A nanobody against a Calx-beta domain-containing protein

The starting design is a nanobody modelled against a Calx-beta domain-containing protein from Gammaproteobacteria. All structures and binding outcomes here are computed, and none has been checked by experiment.

Target: MSIAADQTNVDEGDTAGFTVSIDQEADEAVVVNFTYSGVAADGSDFTGVASVTIPAGSTTADLDITTINDGIYEGAESFTVSIDSVSGADATVDAANDSAAVTINDAQSAPVQARFVRR

Starting nanobody: QVQLQESGGGLVQAGGSLRLSCAASGSDISIYDMGWYRQAPGKEREFVAGIKHSGRTIYADSVKGRFTISRDNAKNTVYLQMNSLKPEDTAVYYCAVAVDVRSPYPLDTPERYDYWGQGTQVTVSS

Folding the sequences together gives this model.
């Protein structure tokens, strides 16, 4: 069981696509559960999806993450989707490919003024 | 093994349109992901558009809203409709197929693809 990003970068407001796959078709549908991490935040920079299902007899499913364009310059931020758990069939998570990251690029140009103080 | 043959390239004035075709043989592409890339002289090969076997499409920022990738599985063919062409779209355009859908590489990464066509020249005059 593995996950890969379909595209390395997306503009905010676009869909960040991922492909979840298993190496052989399963007799039953496979439910894949996810966790999210990174600088981009679930709920504010994107809308997380809890799970997708690979149908019985299939080897892949699409995971589509809607990214949020709120009109605010936030700079480029990334998030990582990780396979948390798998149920339905005996599919082993490939530890080398159990997560994938996408960078969300700001749709607006960066402001020319430096406004925020760093710690 | 899959063989890919591009066609539809040529010379066109800026603002014009072209439709590229990529005919596949040797395997049924309906279950594979497909991509279009381009390479201008002195530049690296650049992702243009991709289409997943599910029918989902992705585009490079430079072509969004102007180019459309599509697939006709009955004809085993992928298309790239190019509208509002600009001189910077001048390049050799390559079709590619990804036969391993479990690959860890994104569709906008050349390593994703296993077979490539020979390319078709597109030239956009100002």
């Amino acid at each position: 069981m593995s996950i890969a990003a379909d595209q390395t970068n997306v503009d905010e407001g676009d869909t960040a696509g991922f492909t979840v796959s298993i190496d052989q078709e399963a007799d039953e549908a496979v439910v894949v559960n996810f966790t999210y991490s990174g600088v981009a935040a679930d709920g504010s920079d994107f809308t997380g999806v809890a799970s997708v299902t690979i149908p019985a007899g299939s080897t892949t499913a699409d995971l589509d993450i809607t990214t949020i364009n709120d009109g605010i310059y936030e700079g480029a931020e990334s998030f990582t989707v990780s396979i948390d758990s798998v149920s339905g069939a005996d599919a082993t998570v490939d530890a080398a490919n159990d997560s994938a990251a996408v960078t969300i690029n700001d749709a607006q140009s960066a402001p020319v003024q430096a406004r925020f103080v760093r710690r | 093994q899959v063989q890919l043959q591009e066609s539809g390239g040529g010379l066109v004035q800026a603002g014009g349109s072209l439709r590229l075709s990529c005919a596949a043989s040797g395997s049924d592409i309906s279950i594979y992901d497909m991509g279009w890339y381009r390479q201008a002289p002195g530049k690296e090969r650049e992702f243009v558009a991709g289409i997943k076997h599910s029918g989902r499409t992705i585009y490079a920022d430079s072509v969004k809203g102007r180019f459309t990738i599509s697939r006709d599985n009955a004809k085993n063919t992928v298309y790239l409709q190019m509208n509002s062409l600009k001189p910077e779209d001048t390049a050799v355009y390559y079709c590619a197929v990804a036969v391993d859908v479990r690959s860890p590489y994104p569709l906008d990464t050349p390593e994703r693809y296993d077979y490539w066509g020979q390319g078709t020249q597109v030239t956009v005059s100002s």

Numbering runs sequentially along each chain, without an antibody scheme. The nanobody sits on an acidic surface. In CDR2, Lys52 forms salt bridges with target Asp6 and Asp62 and a hydrogen bond with Thr19, while Arg56 pairs with target Asp64. In CDR3, Arg102 rests against target Asp23, and residues 106 to 108 lie along target Asp6 to Thr8. Each mutant is compared with the parent sequence, meaning the best design so far, and all replacements are in the nanobody.

The first mutant, R102D with P104Y and T109S, scores below the parent sequence. It has no reliable pose, so its contacts are unknown. Pro104 and Thr109 only graze the target, whereas Arg102 lies against target Asp23, where an aspartate would plausibly be repelled.

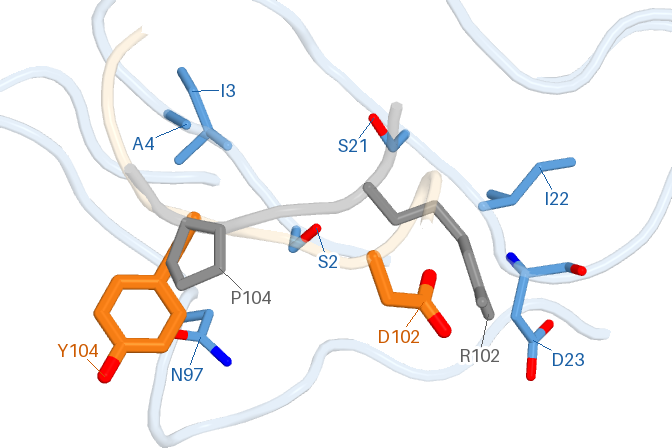
R102D and P104Y near target Ala4, Asp23 and Asn97, with old side chains gray, new ones orange and target residues blue. The close-ups each come from a single predicted structure, whose polar contacts are dashed; only those that persist from model to model count as bonds in the text.

Combining P104M and L107V gives a large predicted gain. Pro104 only brushes target Ala4 and Asn97, but the longer, flexible methionine settles against Asn97. Val107 keeps leucine's packing and backbone hydrogen bond with target Asp6. Elsewhere, Arg102 gains a hydrogen bond to the backbone of target Asp23, while Tyr59, Val101 and Pro106 loosen their contacts. Methionine's reach may help, though neither replacement is tested alone. Both enter the parent sequence.

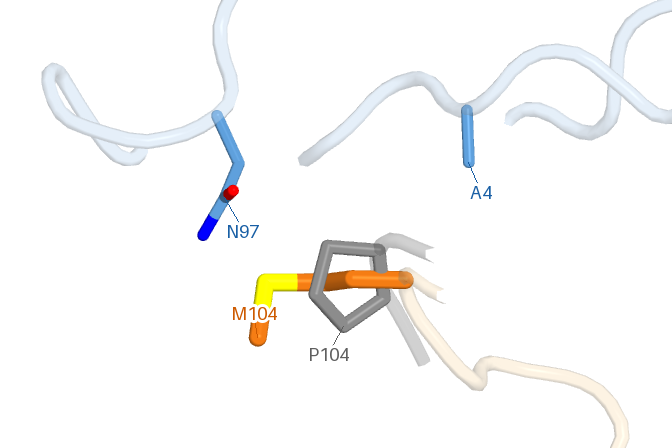
P104M beside target Ala4 and Asn97.

With R102K, S103R and D108E, the design is predicted to bind much worse, and no dependable pose emerges. Ser103 and Asp108 hardly meet the target, but Arg102 lies across target Ser21, Asp23 and Thr59. Lysine keeps the charge yet lacks the flat guanidinium group, which may matter here.

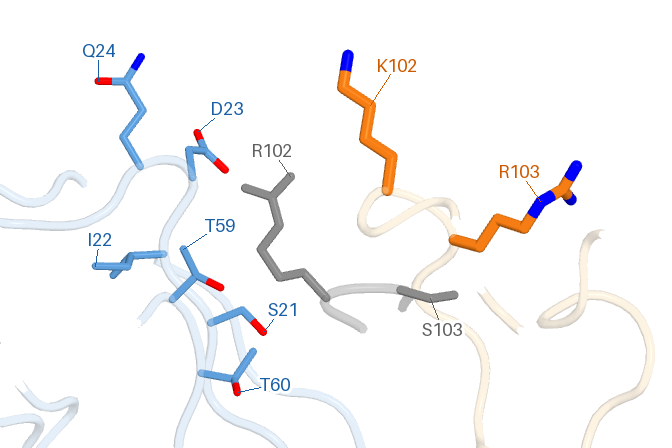
R102K and S103R overlaid on the parent's pose, near target Ser21, Asp23 and Thr59.

The predicted effect of K52Y, Y59Q and V107R is strongly negative, and the model cannot place this mutant with confidence. Tyrosine cannot reproduce the salt bridges of Lys52, a likely cost. Arginine also puts a long, charged chain where Val107 packs against target Asp6, while Tyr59 has little contact to lose.

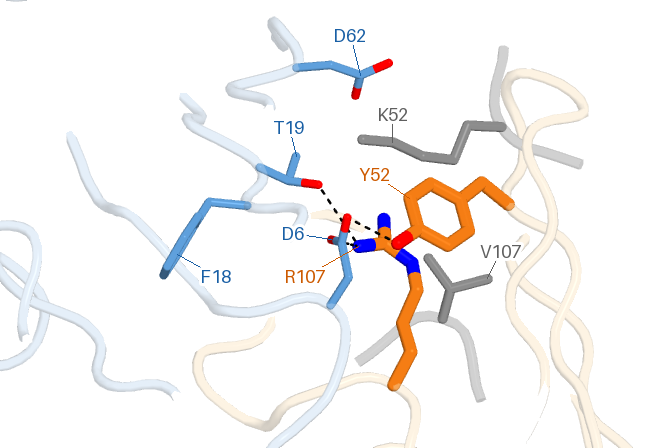
K52Y and V107R near target Asp6, Thr19 and Asp62.

V101F alone is predicted to weaken binding greatly. Val101 sits at the edge of contact with target Thr19 and Thr60. The mutant's pose is uncertain, but an aromatic ring may be too bulky for this space.

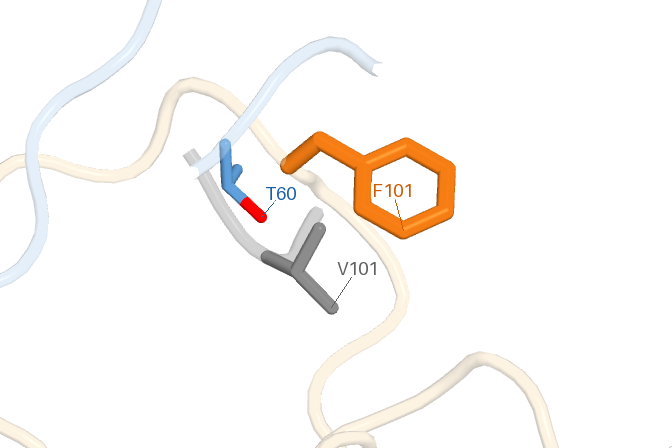
V101F overlaid on the parent's pose, beside target Thr60.

The pair K52Y and P106Y scores far below the parent sequence, without a credible pose. The lysine's charge is again removed from between target Asp6 and Asp62. Pro106 only skims target Ala5 to Thr8, but its rigid ring may shape CDR3, so either replacement could be responsible.

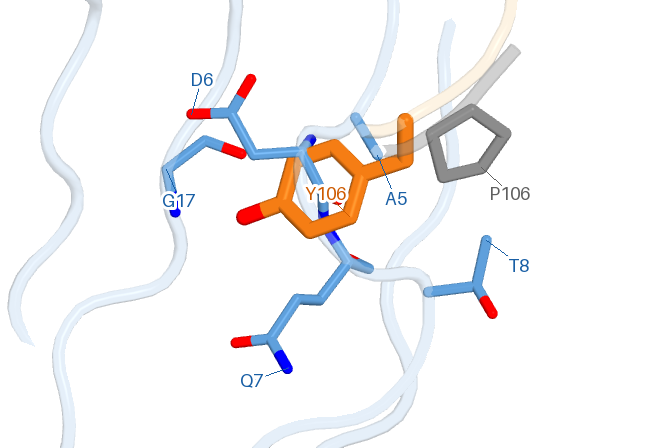
P106Y overlaid on the parent's pose, along target Ala5 to Thr8.

H53Y with R102Q brings a large predicted loss and leaves the pose unresolved. His53 packs against and hydrogen bonds to target Thr60, an arrangement the larger tyrosine may not match. Glutamine at 102 can donate hydrogen bonds but is shorter than arginine and uncharged.

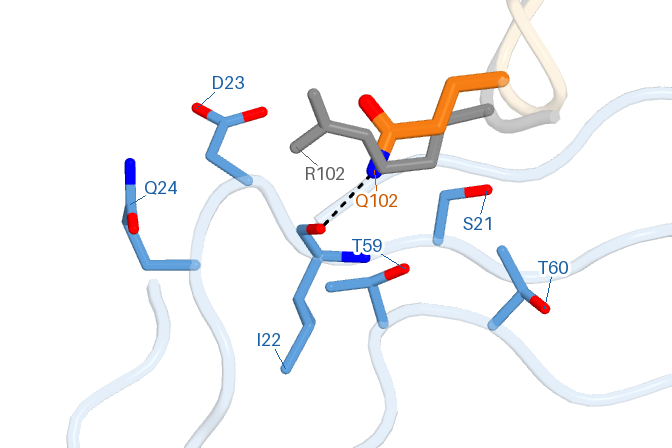
R102Q near target Ser21, Asp23 and Thr59.

A mutant carrying R56T and S103Y is predicted to bind far worse and has no trustworthy pose. Threonine gives up the salt bridges from Arg56 to target Asp62 and Asp64, while tyrosine adds bulk where Ser103 grazes target Ala4. This pair cannot tell us which matters.

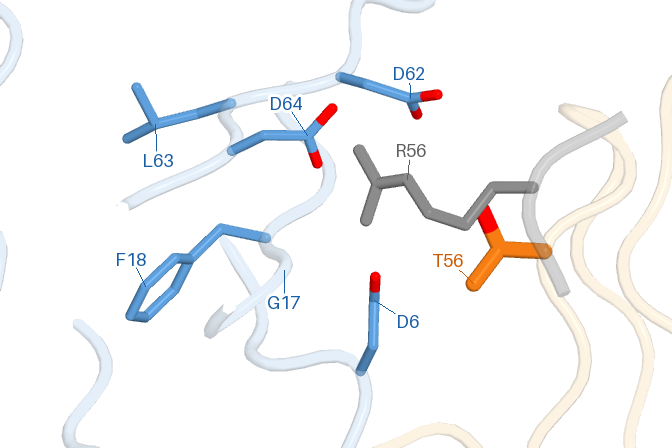
R56T near target Asp62 and Asp64.

R56P on its own is predicted to strengthen binding, and it joins the parent sequence. Proline loses those same salt bridges but still packs against target Asp62, and Lys52 gains a hydrogen bond to the backbone of target Phe18. Proline may hold CDR2 in a shape that seats the lysine better. Charge at 56 is evidently dispensable, so its removal alone is a poor explanation for the previous result.

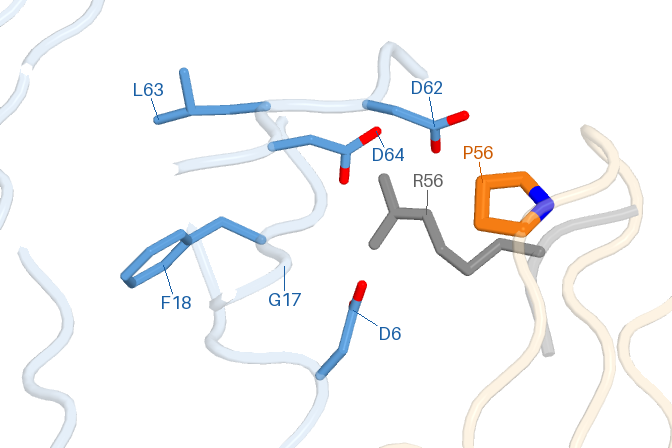
R56P near target Phe18, Asp62 and Asp64.

Together, P56V, Y59L and P106V score well below the new parent sequence, with no settled pose. Pro56 rests on target Asp62, while Tyr59 and Pro106 make only glancing contacts. Exchanging both prolines for valine could loosen CDR2 and CDR3 at once.

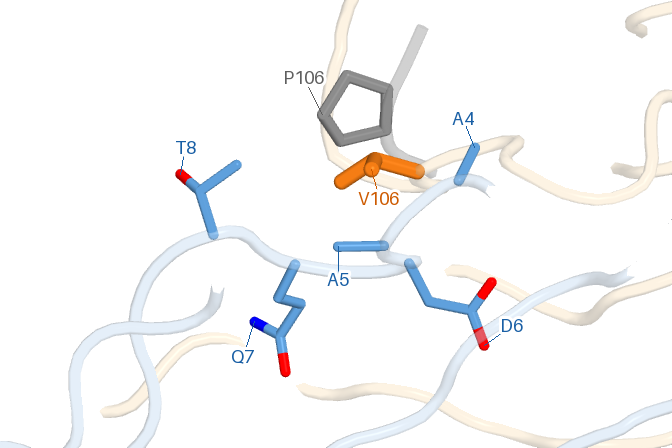
P106V overlaid on the parent's pose, along target Ala4 to Thr8.

For S54Q with P106L, the predicted effect is sharply negative and the placement unreliable. The small hydroxyl of Ser54 hydrogen bonds to target Asp62, and glutamine may be too long to do likewise. Leucine also removes the backbone restraint of Pro106.

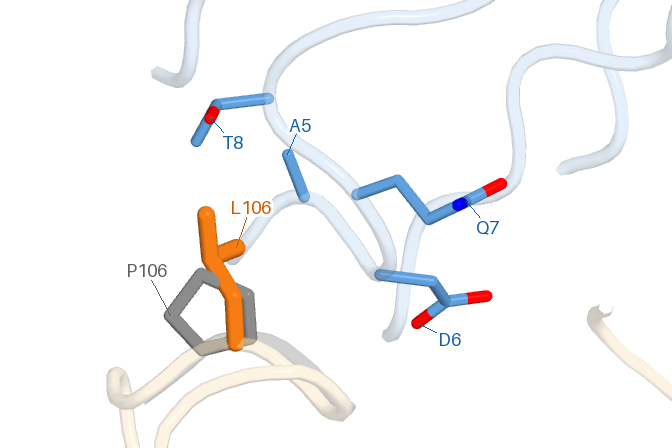
P106L overlaid on the parent's pose, along target Ala5 to Thr8.

The single replacement R102L produces a large predicted loss, with no convincing pose. Arg102 packs against target Ser21 and Thr59 and hydrogen bonds to the backbone of Asp23. Leucine offers packing but neither charge nor a side-chain donor. Together with the aspartate, lysine and glutamine mutants, this suggests the site favors arginine's combination of reach, charge and hydrogen bonding.

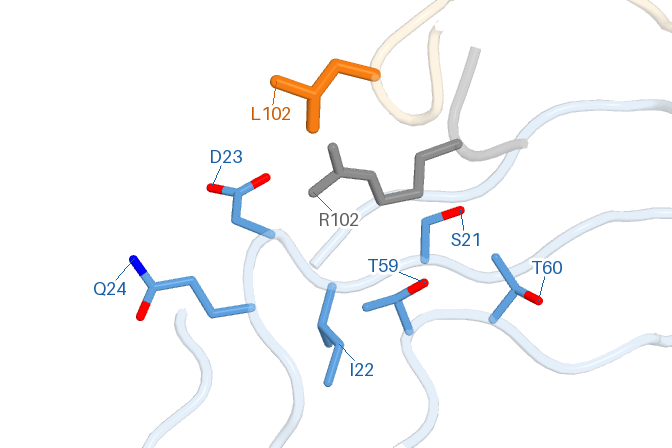
R102L overlaid on the parent's pose, near target Ser21, Asp23 and Thr59.

P56L and D108Y are jointly predicted to weaken binding severely, and the pose is again uncertain. Leucine frees the backbone beside target Asp62, and tyrosine puts a large ring where Asp108 meets target Gln7. Their effects cannot be separated.

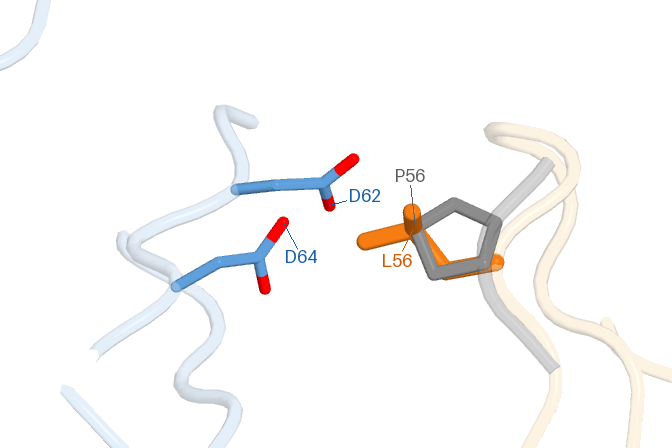
P56L overlaid on the parent's pose, near target Asp62 and Asp64.

The mutant with K52S and M104L scores far below the parent sequence and cannot be placed reliably. Serine is uncharged and probably too short to link target Asp6, Phe18, Thr19 and Asp62 as lysine does. Branched leucine may also fit less well than methionine against target Ala4 and Asn97.

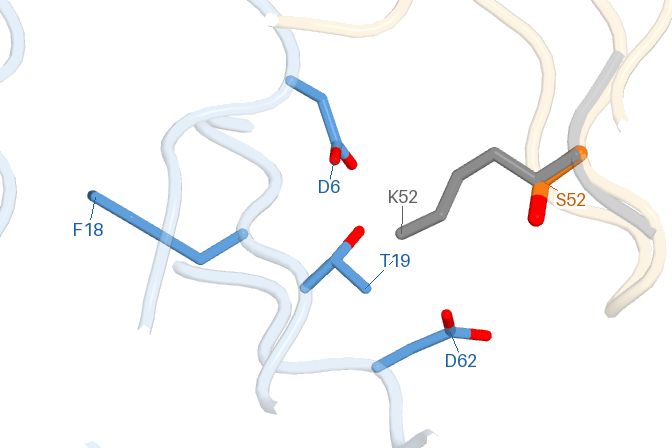
K52S overlaid on the parent's pose, near target Asp6, Phe18, Thr19 and Asp62.

V101I, Y105R and V107F together yield a predicted gain and are carried forward. Ile101 packs against target Thr60, which valine only grazed, suggesting room for a methyl group though apparently not for a ring. Phe107 preserves the packing and backbone hydrogen bond with target Asp6. Neither tyrosine nor arginine at 105 makes steady contact, so the contacts reveal no role for that replacement, and no single change can be credited.

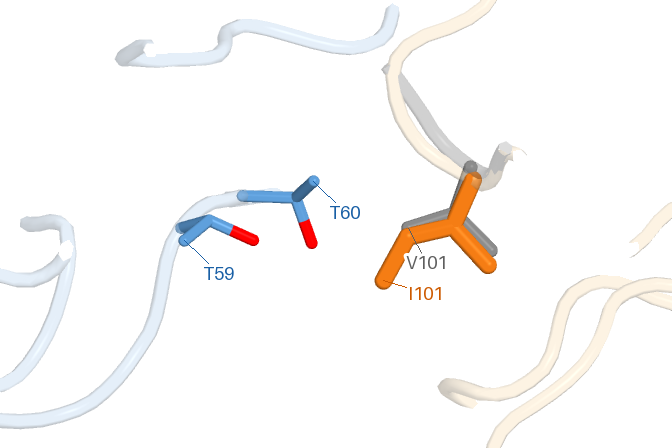
V101I beside target Thr59 and Thr60.

This mutant is the best overall. It carries R56P, V101I, P104M, Y105R and L107F relative to the start, has a confidently modelled interface, and is predicted to bind far better than the starting design.

Final nanobody: QVQLQESGGGLVQAGGSLRLSCAASGSDISIYDMGWYRQAPGKEREFVAGIKHSGPTIYADSVKGRFTISRDNAKNTVYLQMNSLKPEDTAVYYCAVAVDIRSMRPFDTPERYDYWGQGTQVTVSS

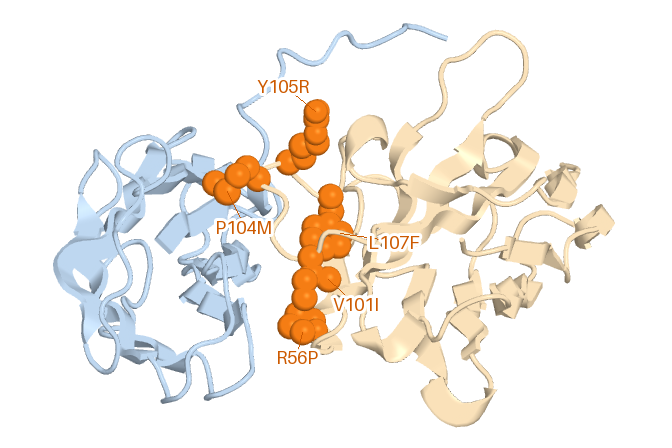
The final complex, with the target pale blue, the nanobody pale orange and side chains that differ from the start as orange spheres.

For this target, the predictions favor positive charge in particular places: nanobody Lys52 between target Asp6 and Asp62, and Arg102 reaching the backbone of target Ile22 and Asp23. The evidence is most direct for Arg102, since Lys52 is only replaced alongside other residues. The best design also keeps His53 and Ser54 as hydrogen-bonding partners for target Thr60 and Asp62, and a salt bridge from framework Lys64 to target Asp14.

Around these polar contacts, the predictions favor proline at nanobody position 56, a modest aliphatic side chain at 101, and methionine at 104 against target Ser2, Ala4 and Asn97. Position 107 accepts hydrophobic side chains of several sizes while its backbone bonds to target Asp6. The changes to avoid are replacing Lys52 or Arg102, putting phenylalanine at 101 and, on less direct evidence, giving up the prolines at 56 and 106.